The starting design is a 76-residue helical minibinder with no settled position on its target: the modelling cannot place it with any confidence. That target is a DUF7344 domain-containing protein from Natrialbaceae. No experiments stand behind the structures or binding outcomes here; all are predictions.

Target sequence: MTEFPIVDENGIVRATPSADTVLELLANDRRRAVVAALDRHDENWMRVETLVERLSTTFETTEWKIELHHVHLPMLDDEGLVEYDDRNGTVRYYDCELVTDVLTAVERHAIG

Starting binder: SREERAAELMRLAIRFARRIPPDDEDAYSLARFLAGFLSEVVEEGGSEESRRIFRELDRAFRRYERRYERARRARQ

Predicted structure:
């Protein structure tokens, strides 16, 4: 089975989740939108408030914000794809080739 | 290579489609998007191997779709 490591900005491996774990992380529509927003961002970090603002046109603000803070960001943090700093309200995003491949596939066919 | 990544993604998508619970709408949507993307890859000049893998994905997805629709009707 091919490995899909999560790497930092220097190429150092943070985690090596199974492909099944990555697909499960990206199966949820809301969580997938969070990852896509982070993946598109110019820098590898963002304030959670900025993330909420970018996605607010897609999701209801109140309920979605609760899920973001208590479900989605913690799940992504647990697997090493992000570093979620709840105290400071920041999130740092790390690279994974499988994640990028899945997001690319969805993007090409979500519109069609 | 891009071709190797596409083949691996196809194999992973087949395993994922076979495991999707019939009441998981989000997983259903992801599987549908992956199936569409992989169909496009095959149509763009996929190898014989890619076409075989896509046929397996198509069969797995159709079986899942029938299970999903059956479960949805049972909930009505």
């Amino acid at each position: 089975m091919t490995e899909f490591p999560i790497v930092d900005e220097n190429g150092i491996v943070r985690a090596t989740p199974s492909a099944d774990t990555v697909l499960e992380l990206l199966a949820n529509d809301r969580r997938r939108a969070v990852v896509a927003a982070l993946d598109r961002h110019d820098e590898n970090w963002m304030r959670v408030e900025t993330l909420v603002e970018r996605l607010s046109t897609t999701f209801e603000t109140t309920e979605w914000k609760i899920e973001l803070h208590h479900v989605h960001l913690p799940m992504l943090d647990d697997e090493g794809l992000v570093e979620y700093d709840d105290r400071n309200g920041t999130v740092r995003y790390y690279d994974c080739e499988l994640v990028t491949d899945v997001l690319t596939a969805v993007e090409r066919h979500a519109i069609g | 290579s891009r071709e190797e990544r596409a083949a691996e993604l196809m194999r992973l998508a087949i395993r994922f489609a076979r495991r999707i619970p019939p009441d998981d709408e989000d997983a259903y949507s992801l599987a549908r998007f992956l199936a569409g993307f992989l169909s496009e890859v095959v149509e763009e000049g996929g190898s014989e191997e890619s076409r075989r893998i896509f046929r397996e994905l198509d069969r797995a997805f159709r079986r899942y779709e029938r299970r999903y629709e059956r479960a949805r009707r049972a909930r009505q």

Each design changes the best binder so far, called the parent.

## Positions 15 and 16

Is there any binding penalty from R15A/F16R? Yes, a penalty is predicted, so the parent stays. The changes shift a positive charge along the binder's first helix and remove an aromatic ring. Neither version docks reliably, so contacts cannot explain the loss.

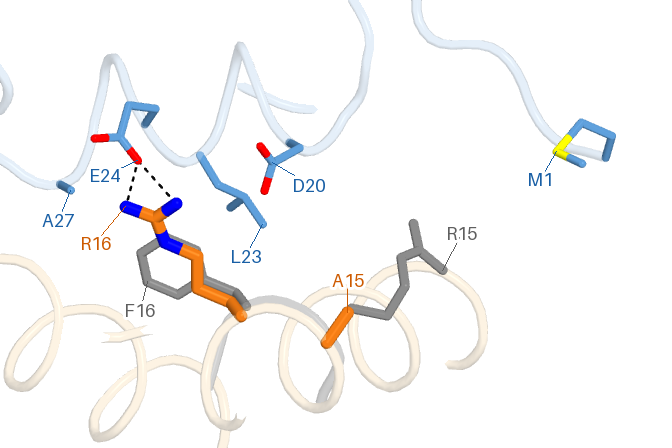
R15A/F16R near target Asp20, Leu23, Glu24 and Ala27, with old side chains gray, new ones orange and target residues blue. Only one of the repeated predictions is pictured each time, with dashes for its possible hydrogen bonds; the text counts only contacts that most of the models share.

## A ring at position 30

How does L30F affect the bound state? It is predicted to destabilise it, and the change is dropped. A rigid ring may fit this spot on the binder's second helix less well than leucine, though there is no dependable pose to check.

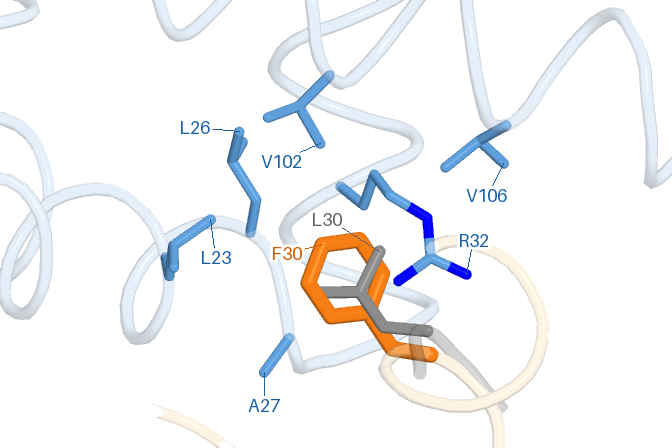
L30F among target Leu23, Leu26, Ala27 and Arg32.

## Positions 26 and 30

Would D26L/L30M bind more weakly than the parent, or more strongly? More weakly, by prediction, so the parent stands. The second helix trades an acid for leucine, and a leucine for flexible methionine. With placement still uncertain, the cause is unclear.

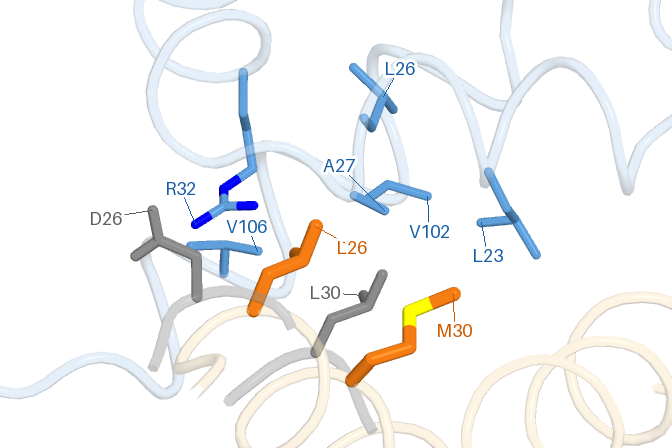
D26L/L30M near target Leu23, Leu26, Ala27 and Arg32, with the old binder laid onto the new pose.

## A hydroxyl at position 33

Is F33Y predicted to improve on the parent? No, they are roughly equal, and phenylalanine stays. Tyrosine adds a hydroxyl to a ring on the second helix, and the binder still finds no definite seat.

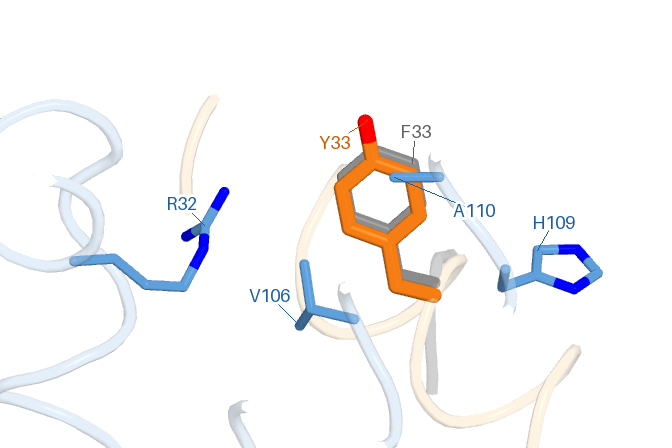
F33Y beside target Arg32, Val106, His109 and Ala110.

## Reversing the charge at position 8

Does E8R enhance binding? Yes, predicted binding improves, and this becomes the parent. The binder now takes a definite pose, yet Arg8, on its first helix, makes no consistent target contact. Swapping a negative charge for a positive one may suit the target's acidic surface, but no direct interaction explains the gain.

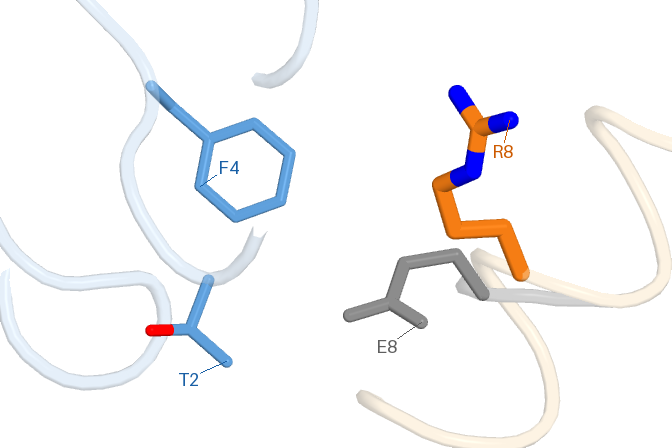
E8R with target Thr2 and Phe4.

## Tryptophan at position 19

Is R19W affinity-enhancing, affinity-reducing or neutral? Strongly affinity-reducing in the model, so it is discarded. In the parent, Arg19 on the first helix rests against target Asp20 and forms a salt bridge with it. Tryptophan cannot pair charges, which may be why the pose becomes uncertain.

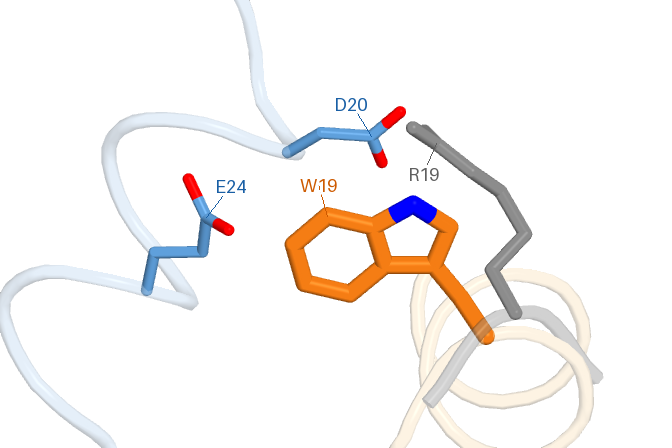
R19W next to target Asp20 and Glu24.

## An acid at position 30

Does L30E carry a binding penalty? Yes, a large predicted one, and leucine is kept. Binder Leu30 nestles against target Leu23 and Ala27, whereas the glutamate version has no reliable pose. Pressing a charge onto that nonpolar patch probably strips away water with little in return.

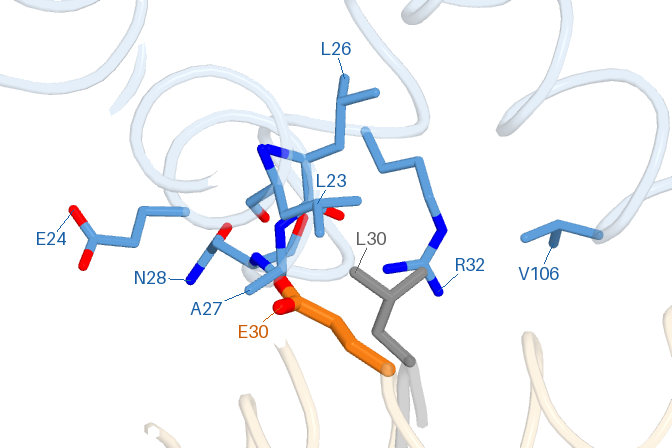
L30E laid onto the parent's pose, near target Leu23, Leu26, Ala27 and Arg32.

## Positions 26 and 37

What does D26T/F37E do to the bound state? It greatly destabilises the modelled complex, so neither change survives. On the parent's second helix, Asp26 touches target Ala27 and hydrogen-bonds to target Asn28, while Phe37 lies against target Ala105 and Arg108. With both replaced, the binder no longer docks convincingly. Either the altered polar contact or the missing ring could be responsible.

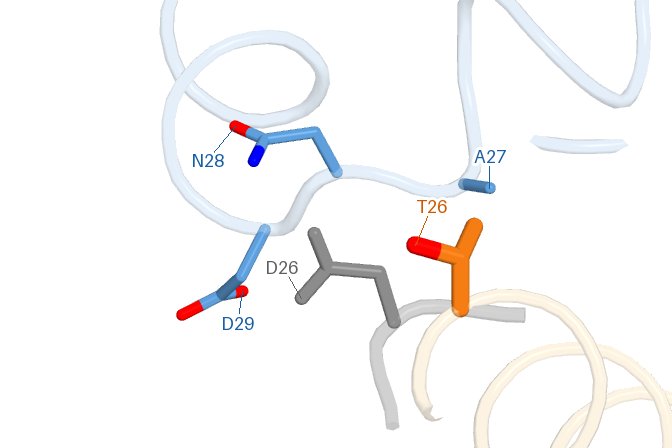
D26T laid onto the parent's pose, beside target Ala27, Asn28 and Asp29.

## Proline at position 12

Would L12P make binding weaker or stronger? Much stronger, the prediction says, and it becomes the parent. On the first helix, binder Leu12 touches target Phe4, Ala19 and Leu98; proline keeps only Ala19.

Elsewhere, binder Arg5, Leu9 and Phe16 gain contact with target Asp101, Leu98 and Ala27, respectively. Binder Arg19 stops packing against target Asp20, and binder Asp26 loses its contact with target Ala27 and its hydrogen bond to Asn28. Proline often bends a helix, so the benefit plausibly comes from reseating the binder.

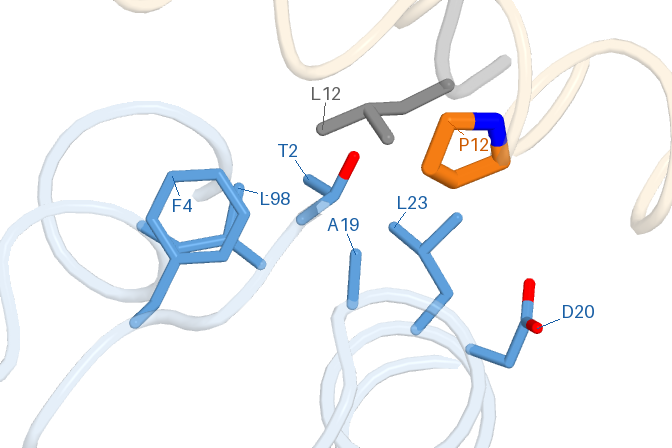
L12P among target Phe4, Ala19, Leu23 and Leu98.

## A methyl at position 36

Is G36A a predicted improvement? No, it is about level, and the parent stays. Glycine on the second helix only grazes target His109, while alanine sits against it, and binder Arg19 regains its packing with target Asp20. The extra contact brings no clear benefit here.

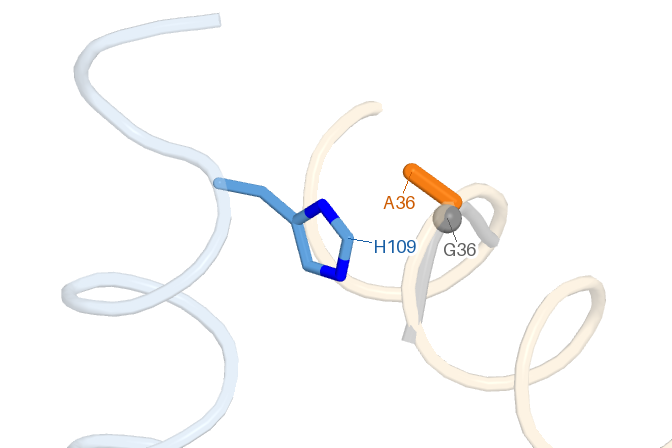
G36A beside target His109.

## Trimming position 39

Does S39A enhance binding? No, predicted binding is essentially unaltered, so serine remains. Neither side chain at this second-helix position holds a contact with the target, which fits the result, although binder Phe37 picks up target Arg108.

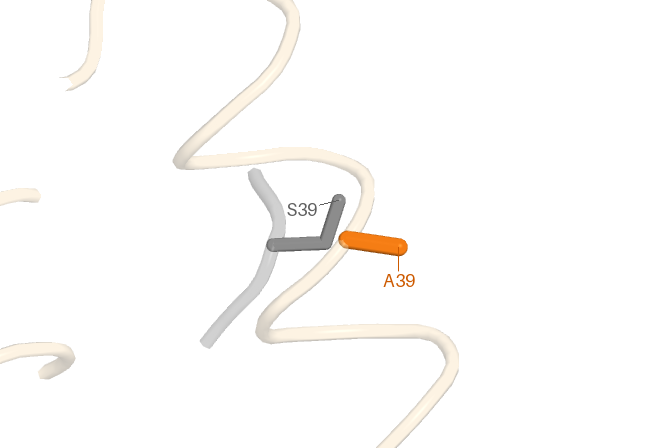
S39A, with no target residue close enough to draw.

## Positions 33 and 37

Does F33H/F37M count as raising affinity, lowering it or neither? It lowers predicted affinity and is set aside. At binder position 33, histidine keeps target Val106 and His109 but loses Ala110. At 37, methionine keeps target Ala105 but gives up the packing and backbone hydrogen bond with His109. Binder Leu34 also leaves target Leu23. The phenyl rings probably cover this surface better, though their contributions cannot be separated.

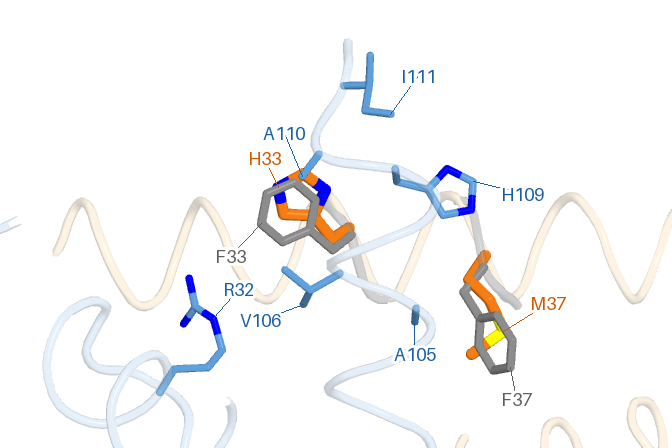
F33H/F37M against target Ala105, Val106, His109 and Ala110.

## Reversing the charge at position 15

Any binding penalty from R15E? Yes, one is predicted, so arginine stays. Binder Arg15 forms a salt bridge with target Asp20, while glutamate hardly reaches that acid and is probably repelled. Other contacts shuffle too: binder Arg5 gains target Thr104, for example, while target Ala27 loses both binder Phe16 and a backbone hydrogen bond to the binder's own Ala27.

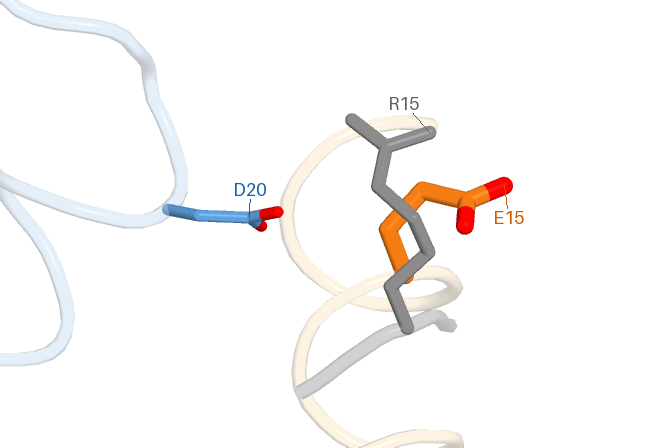
R15E next to target Asp20.

## Tyrosine at position 9

How does the bound state respond to L9Y? It is stabilised in the model, making this the new parent. On the first helix, Leu9 meets only target Leu98. Tyrosine spans target Phe4, Leu98 and Asp101 and hydrogen-bonds to the last, so a ring with a polar tip seems well matched to this mixed patch.

Binder Arg5 also gains target Phe4, and binder Leu30 gains target Arg32. Binder Arg8 trades a salt bridge with target Glu97 for a hydrogen bond to the backbone of target Glu3.

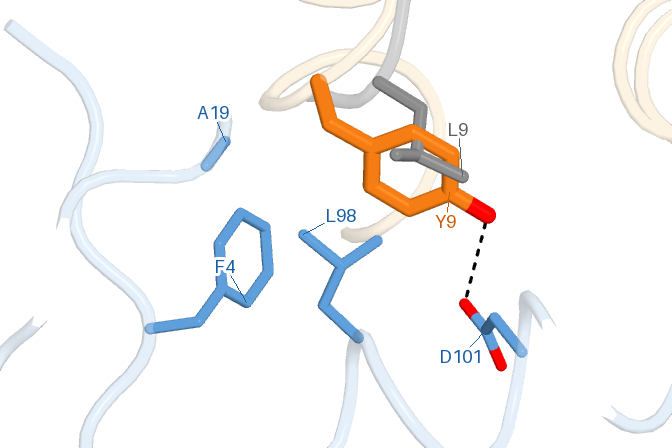
L9Y among target Phe4, Ala19, Leu98 and Asp101.

## Positions 33 and 36

Is F33Y/G36A predicted to improve on the parent? Yes, and both changes are carried forward. Binder Tyr33 keeps phenylalanine's contacts with target Val106, His109 and Ala110, and binder Ala36 presses on His109 where glycine only brushes it. Binder Phe37 loses its backbone hydrogen bond to that histidine.

Each change alone is neutral in an earlier parent, so the gain may depend on their pairing or on the changes made since. Alanine may also steady the helix, but neither change can take sole credit.

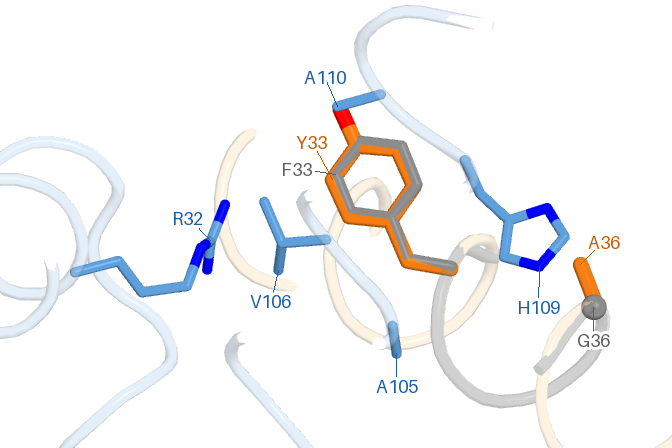
F33Y/G36A near target Ala105, Val106, His109 and Ala110.

## Alanine at position 5

Is R5A enhancing, reducing or neutral for affinity? It sharply reduces computed affinity, and the parent is retained. Arg5, on the binder's first helix, lies along target Phe4, Glu97 and Asp101 and forms a salt bridge with Asp101, which alanine scarcely reaches.

Binder Arg8 returns to target Glu97, but it and Tyr9 lose their hydrogen bonds to the target, and binder Leu30 parts from target Arg32. Arg5 thus appears to hold other contacts in place as well.

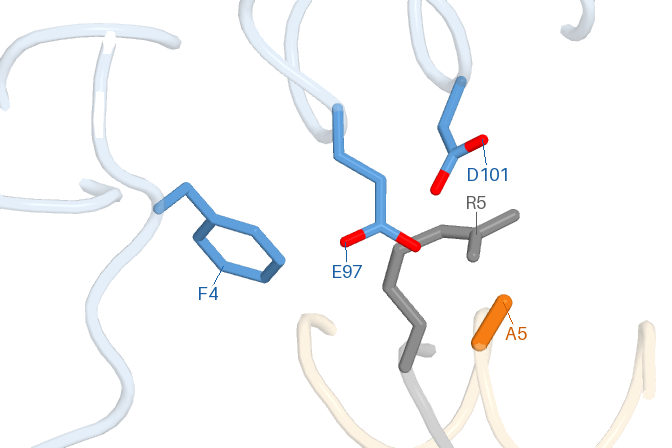
R5A beside target Phe4, Glu97 and Asp101.

## What this target wants

The best design combines E8R/L9Y/L12P/F33Y/G36A. It has a confidently modelled interface and is predicted to bind far better than the start.

Final binder: SREERAARYMRPAIRFARRIPPDDEDAYSLARYLAAFLSEVVEEGGSEESRRIFRELDRAFRRYERRYERARRARQ

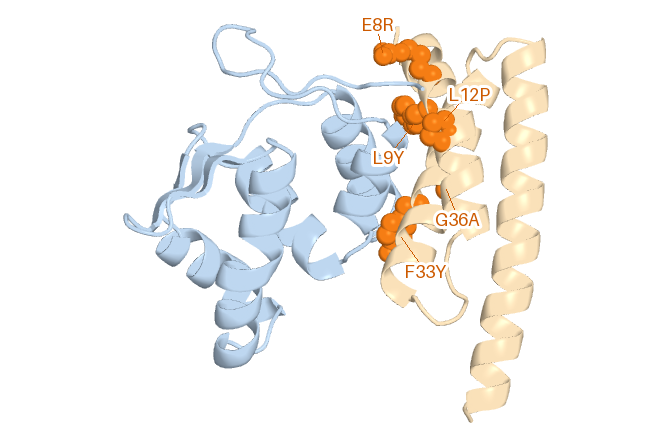
The final complex, with the target pale blue, the binder pale orange and side chains that differ from the start as orange spheres.

On the binder's first helix, the predictions favor arginines facing the target's acids: Arg5 at target Asp101, Arg15 at target Asp20, and Arg19 at target Asp20 and Glu24. They also favor Arg8 near the target's N-terminus, a tyrosine at 9 that both packs and hydrogen-bonds, and proline over leucine at 12, probably for how it seats the helix.

On the second helix, they favor mostly nonpolar coverage: Leu30 against target Leu26 and Ala27, and aromatic rings at 33 and 37, with a small alanine at 36, across target Ala105, Val106, His109 and Ala110. Binder Asp26 is worth keeping, though it is never changed alone.

The predictions argue against removing the arginines at binder positions 5, 15 and 19, placing an acid opposite target Asp20, putting glutamate or phenylalanine at binder position 30, and giving up the large rings at 33 and 37 together.